# Substitutions in a minibinder for a dynein light chain

The starting design is a 70-residue minibinder modelled against a dynein light chain from Bdelloidea.

Target sequence: MSFIVDEIKLIIKQILHEKIGEKVFLYDHLHQWNIDILTEILYQLKQIQNKHTNNQQMKYVVTVLIGEKTNERNFGLHTSLSCLWDGRTDACVTVKWENKNIFSIISVFGLTI

Starting design: NFLGSIPVNKPPLSEKELKKIEKSLIKILLENSDFSEKQVKKMVKFDIDIIRELSKSGASRFELSFPVEN

Here is the predicted structure of the unmutated complex.
């Protein structure tokens, strides 16, 4: 699981860079950004699972939180806290990402079928 | 194969509002997926805790999206 965890984090960061990059926050685009990002993450997770075919099938559940960044929070700290809370289970990966105006917190839960 | 989503447009949220969101997420995931109740409650609790912390800070508008399968 730790090998897959690093690969999942990398892919999520790539997707956020491709779909959001340096865009400014636009409330009217928020829903479509969420759909596009979640859809691509689910697709890429299926490709990772197929590549690492150990005959154990897993289903991934992804939640995507995207919002307008404020000056009230240290979003780097949120990423650290999420990792500490998930350190006791291999089934949960959390990624925090941000640009100047937008933040995202993405959770990936690995569930055995 | 697709998405449910819940916009949060007016932080801060009361605990009553957070419980409504929690119950709604649990119901939607159980009704639209083959996840166990235990799995759903863990996933939802994790996300609700994040939303609670963001709401307490007065953080901005945001939207949570999650998969829904047929």

The binder's second strand pairs with the target backbone at Val64, Ile66 and Glu68. Its second helix lies across the target's sheet, covering Val61, Leu65, Phe103, Ile105 and Phe109. In the preceding loop, binder Asp34 forms a salt bridge with target Lys59. All structures and effects described here are computed rather than measured.

Each variant is built from and compared with the reference, the best design so far. Substitutions are always in the binder.

## Ser65→Leu

Ser65→Leu is predicted to impair binding, and serine stays. This strand residue rests against target Asn34 and pairs with the backbone of target Val64. With leucine, the binder cannot be placed reliably, possibly because the larger side chain crowds the target helix.

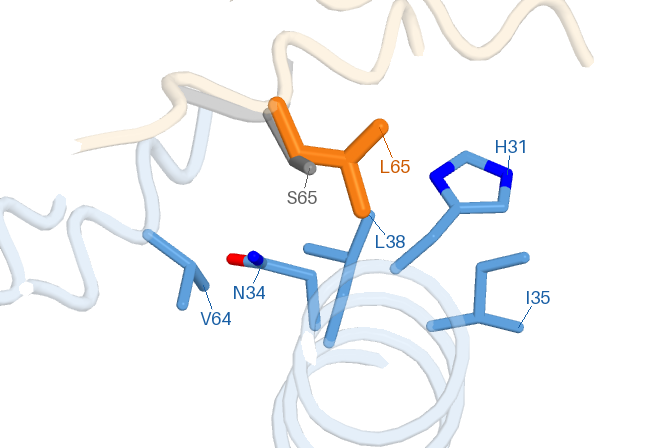
Ser65→Leu is shown with the old side chain gray, the new one orange, and target residues including Asn34, Leu38 and Val64 blue. Only one of the repeated predictions is pictured each time, with dashes for its possible hydrogen bonds; a bond that most other predictions lack is treated as absent in the text.

## Ala59→Tyr

With Ala59→Tyr, computed binding goes up, and the variant becomes the reference. The loop alanine only grazes target Thr70, whereas tyrosine reaches target Phe75 and Phe103, plausibly covering exposed aromatic surface. Binder Leu54 and Arg61 also gain contacts with target Leu77 and Phe25, respectively.

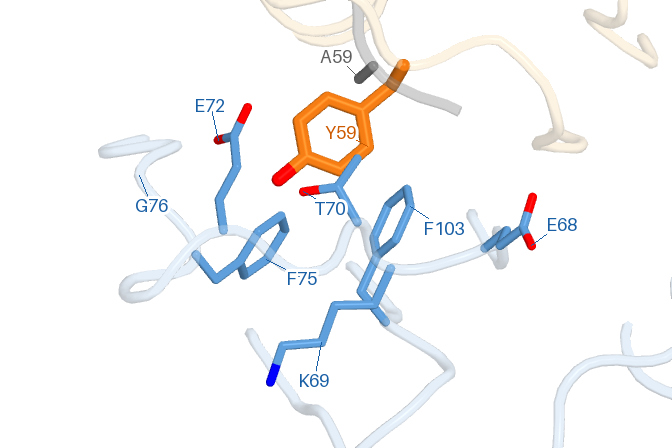
Ala59→Tyr is shown beside target Thr70, Phe75 and Phe103.

## Tyr59→Phe

Tyr59→Phe is predicted to be strongly deleterious and is dropped. Tyrosine lies against target Phe75 and Phe103, but phenylalanine yields no dependable model of the complex. Only the hydroxyl differs, and tyrosine's contacts do not explain why it should matter so much.

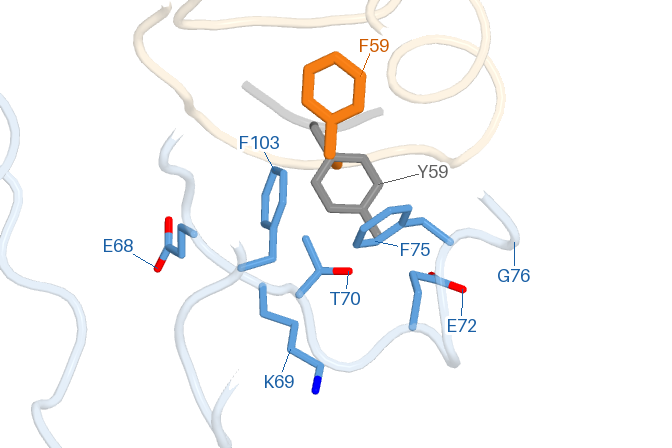
Tyr59→Phe appears with target Thr70, Phe75 and Phe103.

## Phe35→Ile and Arg61→Val

The variant combining Phe35→Ile and Arg61→Val scores far below the reference and is not kept. Loop residue Phe35 covers target Lys59, Val61 and Leu111, while strand residue Arg61 meets target Phe25 and Tyr27 and forms a salt bridge with target Glu68. The variant's placement is uncertain. Both replacements are shorter and valine has no charge, so either could be responsible.

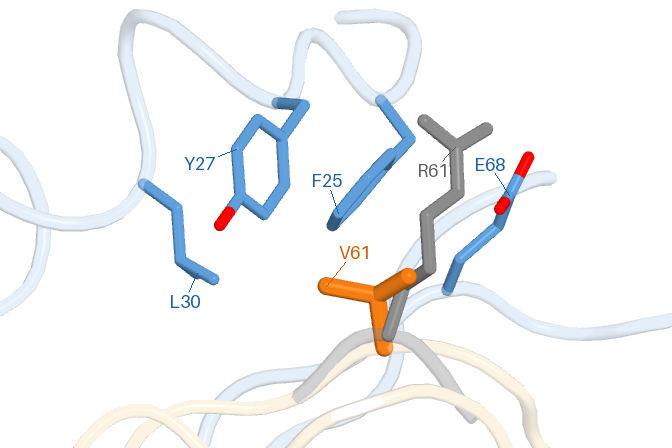
Arg61→Val is shown among target Phe25, Tyr27, Leu30 and Glu68.

## Leu54→Tyr

Computed binding goes down sharply with Leu54→Tyr, so leucine remains. From the second helix, it contacts target Leu65, Leu77 and Phe103. Tyrosine leaves the binding arrangement unresolved, suggesting that a larger, polar-tipped ring fits this hydrophobic patch poorly.

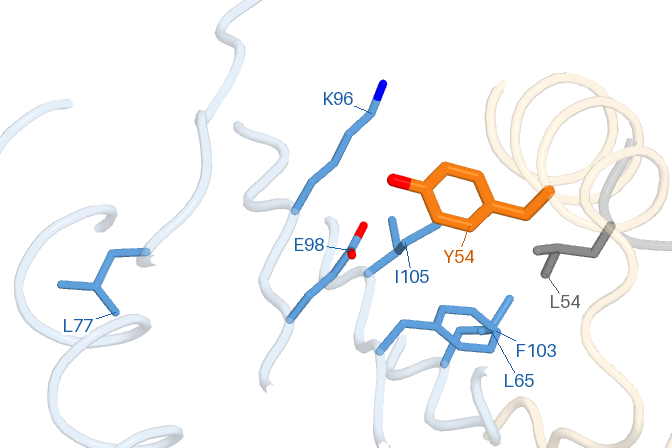
Leu54→Tyr is drawn with target Leu65, Leu77 and Phe103.

## Tyr59→Met

Tyr59→Met is inferior by the score, and tyrosine is retained. Methionine still touches target Phe103 but loses Phe75, so a flexible chain may cover this patch less well. New contacts from binder Leu54 to target Ile105 and binder Ser60 to target Glu68 do not compensate. Given the phenylalanine result, a ring alone cannot explain tyrosine's advantage.

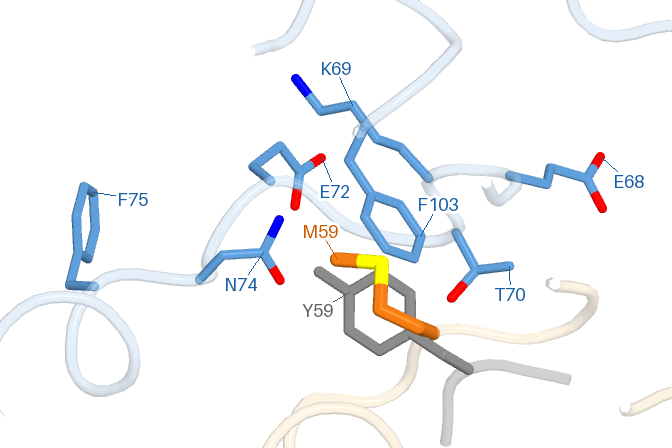
Tyr59→Met is shown near target Asn74, Phe75 and Phe103.

## Met43→Ile and Glu69→Leu

Together, Met43→Ile and Glu69→Leu are predicted to improve binding, and both enter the reference. In the helix, isoleucine keeps methionine's contacts with target Val61 and Phe109 and adds Trp85. On the strand, Glu69 has no stable partner, whereas leucine settles against target Leu45, Lys46 and Tyr60 and pairs with the Tyr60 backbone.

Binder Pro67 also gains a backbone hydrogen bond to target Val62. Longer strand pairing and added hydrophobic burial are likely reasons for the gain, although neither substitution can be credited separately.

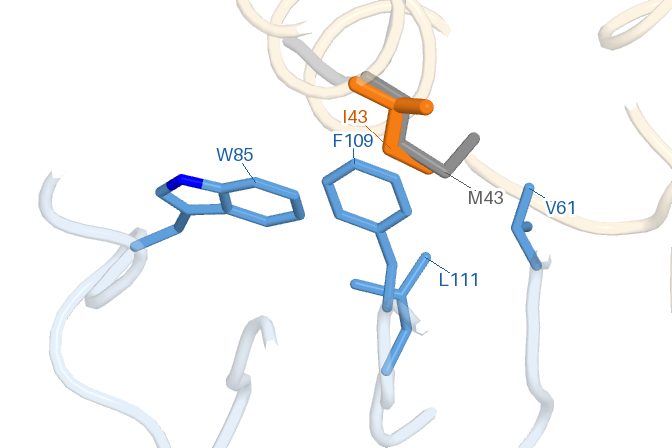
Met43→Ile appears with target Val61, Trp85, Phe109 and Leu111.

## Phe35→Thr and Ser60→Phe

Pairing Phe35→Thr with Ser60→Phe is predicted to be deleterious, leaving the reference unchanged. Threonine scarcely reaches target Lys59, Val61 and Leu111, which Phe35 covers. At loop position 60, phenylalanine replaces serine's marginal contacts with packing against target Phe103. The lost coverage may outweigh this addition, but the two effects are not separated.

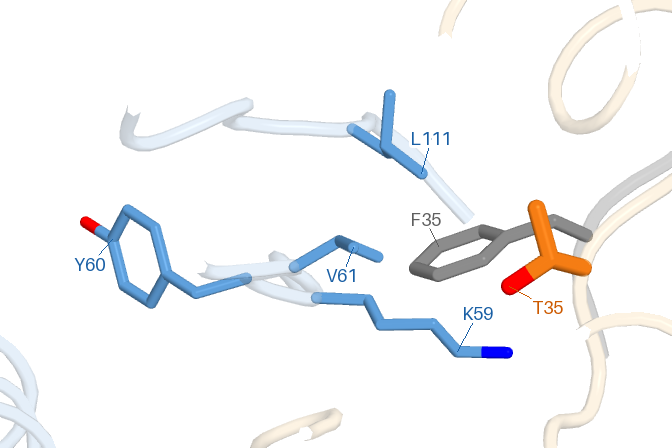
Phe35→Thr is shown beside target Lys59, Val61 and Leu111.

## Pro67→Ala

Pro67→Ala scores far above the reference and replaces it. Both residues contact target Leu38 and Leu42 and hydrogen-bond to the backbone of target Val62, so local contacts explain little. Proline lacks an amide hydrogen and restricts the backbone, and alanine may permit a more regular strand. Nearby, binder Glu63 and Ser65 gain packing against target Asn34, although some other strand contacts disappear.

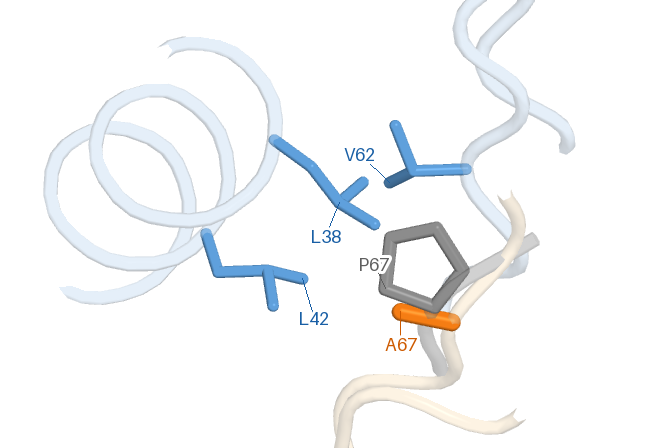
Pro67→Ala is drawn with target Leu38, Leu42 and Val62.

## Phe46→Tyr

Phe46→Tyr is predicted to be neutral and is not adopted. This helix phenylalanine lies against target Leu81, Ser82, Cys83, Thr94 and Phe109. Tyrosine contacts target Cys83, Cys92 and Phe109 and hydrogen-bonds to Thr94. The new bond may simply offset lost packing and the cost of taking a hydroxyl out of water.

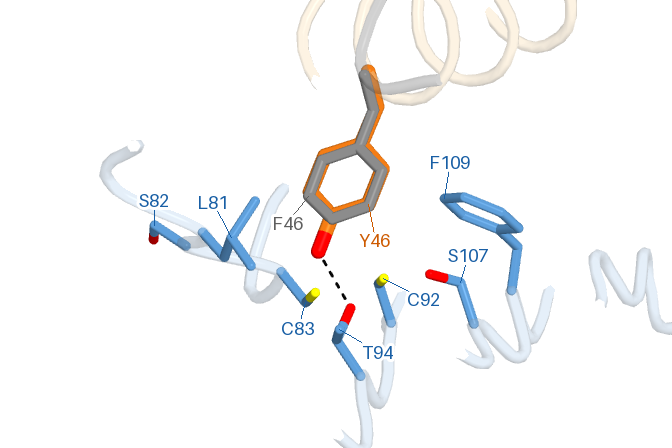
Phe46→Tyr is shown among target Cys83, Cys92, Thr94 and Phe109.

## Lys42→Arg

Lys42→Arg leaves computed binding about level, so lysine stays. Lysine only brushes target Leu84, Trp85 and Asp86 from the helix, while arginine rests on Trp85. The salt bridge from binder Lys38 to target Asp86 disappears, perhaps cancelling any benefit.

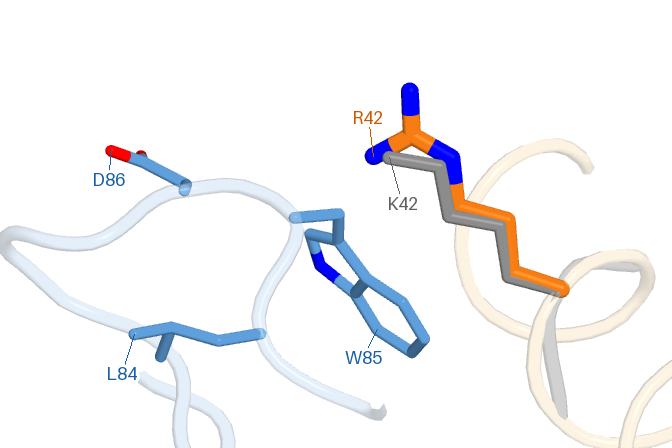
Lys42→Arg appears beside target Leu84, Trp85 and Asp86.

## Glu53→Asp

Glu53→Asp scores about the same as the reference, which stands. The helix glutamate touches target His78, whereas the shorter aspartate makes no consistent contact. That interaction therefore seems to contribute little.

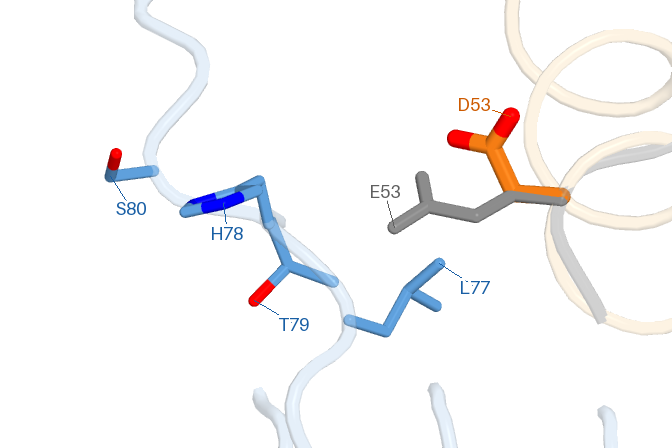
Glu53→Asp is shown near target Leu77, His78 and Thr79.

## Glu53→Gln

Glu53→Gln is predicted to be neutral, and glutamate is kept. Glutamine exchanges packing against target His78 for a hydrogen bond to its backbone and a contact with target Leu77. Taken with aspartate, this suggests that neither charge nor exact length is critical here.

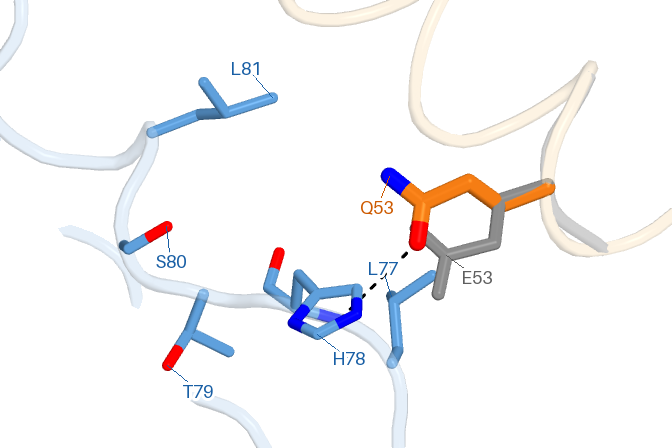
Glu53→Gln is drawn with target Leu77, His78 and Leu81.

## Phe35→Tyr and Ile51→Lys

Phe35→Tyr with Ile51→Lys is predicted to impair binding severely, and neither is carried forward. Tyrosine preserves contacts with target Lys59, Val61, Leu111 and Ile113 and adds a hydrogen bond to the backbone of target Tyr60. In the helix, Ile51 lightly touches target Leu65, while lysine finds no lasting partner.

Binder Asp47 also loses its hydrogen bond to target Thr63. A charge at position 51 might disturb the binder's own packing, but the contacts do not establish which substitution causes the drop.

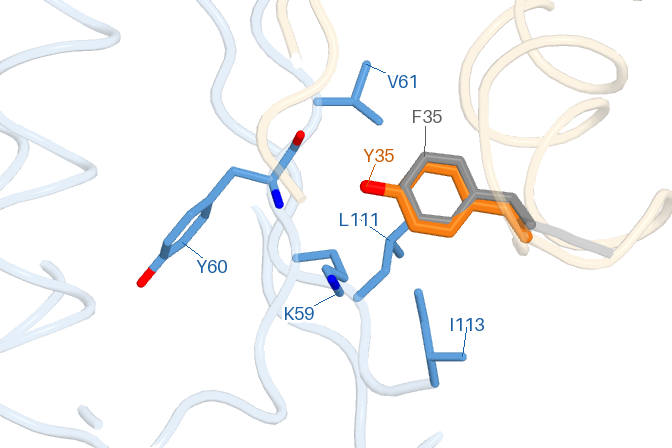
Phe35→Tyr is shown with target Lys59, Tyr60, Val61, Leu111 and Ile113.

## Gln39→Ser and Ile50→Thr

Computed binding is essentially unchanged by Gln39→Ser plus Ile50→Thr, so the reference stays. Gln39 contacts target Trp85 and Leu111, and Ile50 contacts target Leu81 and Ile105. Their smaller replacements make only glancing contact, suggesting that these helix positions are tolerant, at least in this combination.

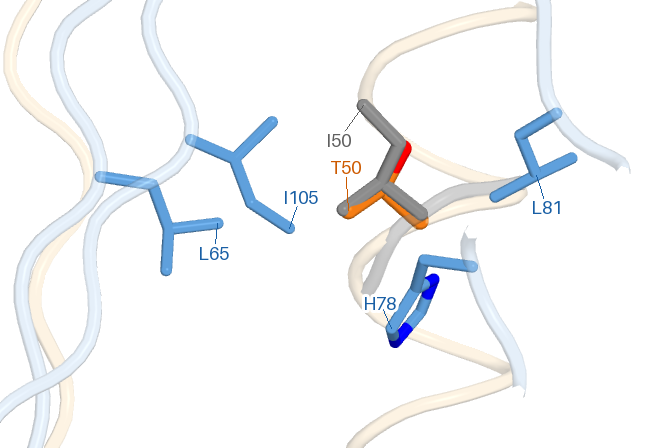
Ile50→Thr appears among target Leu65, His78, Leu81 and Ile105.

## Glu63→Asp and Ser65→Ala

The variant with Glu63→Asp and Ser65→Ala scores below the reference and is set aside. Both strand positions keep their backbone pairing. Aspartate still touches target Leu30, but gives up glutamate's hydrogen bond to target His31 and bonds to Asn34 instead. Alanine touches target Asn34 without serine's hydrogen bond. The rearranged polar contacts may suit the target helix less well, though either substitution could account for the loss.

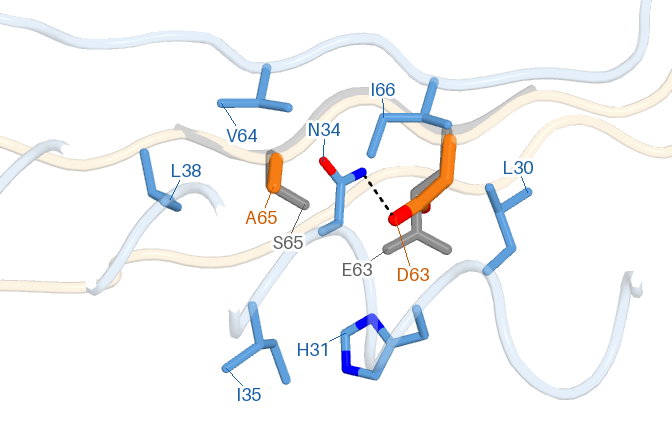
Glu63→Asp and Ser65→Ala are shown with target Leu30, His31, Asn34, Val64 and Ile66.

## The resulting design

The best design carries Met43→Ile, Ala59→Tyr, Pro67→Ala and Glu69→Leu. It scores far above the starting design, and its interface is predicted with confidence.

Final sequence: NFLGSIPVNKPPLSEKELKKIEKSLIKILLENSDFSEKQVKKIVKFDIDIIRELSKSGYSRFELSFAVLN

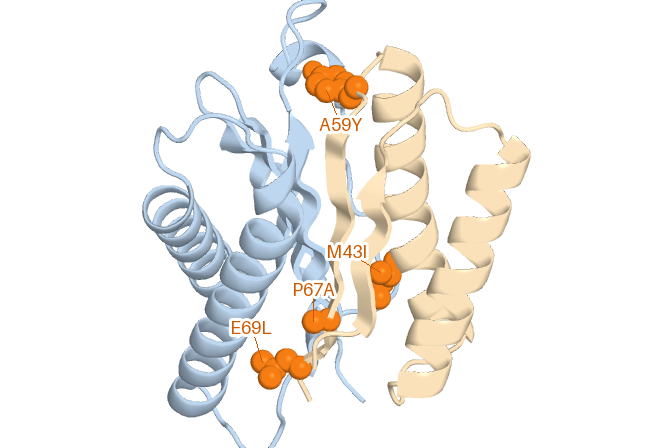
The whole final complex is shown with the target pale blue, the binder pale orange, and side chains that differ from the start as orange spheres.

## What this target wants from a binder

The predictions favor a binder strand that pairs with the target from Tyr60 to Glu68. Along it, they prefer alanine to proline at position 67 and favor leucine at 69, tested only together with isoleucine at helix position 43. They also support keeping binder Arg61, Glu63 and Ser65 for polar contacts with target Glu68, His31 and Asn34, respectively, though much of that evidence comes from paired substitutions.

Over the target's hydrophobic surface, the predictions favor leucine at binder position 54 and specifically tyrosine at 59. Phenylalanine is the safest choice at 35, although it is never changed alone, and either phenylalanine or tyrosine serves at 46. Positions 39, 42, 50 and 53 tolerate the replacements tried.

The computed results argue against leucine at 65, tyrosine at 54, phenylalanine or methionine at 59 and, less certainly, lysine at 51. They also caution against choosing a substitution merely because it adds a hydrogen bond, since the new bonds at 46 and 53 bring no predicted gain in binding.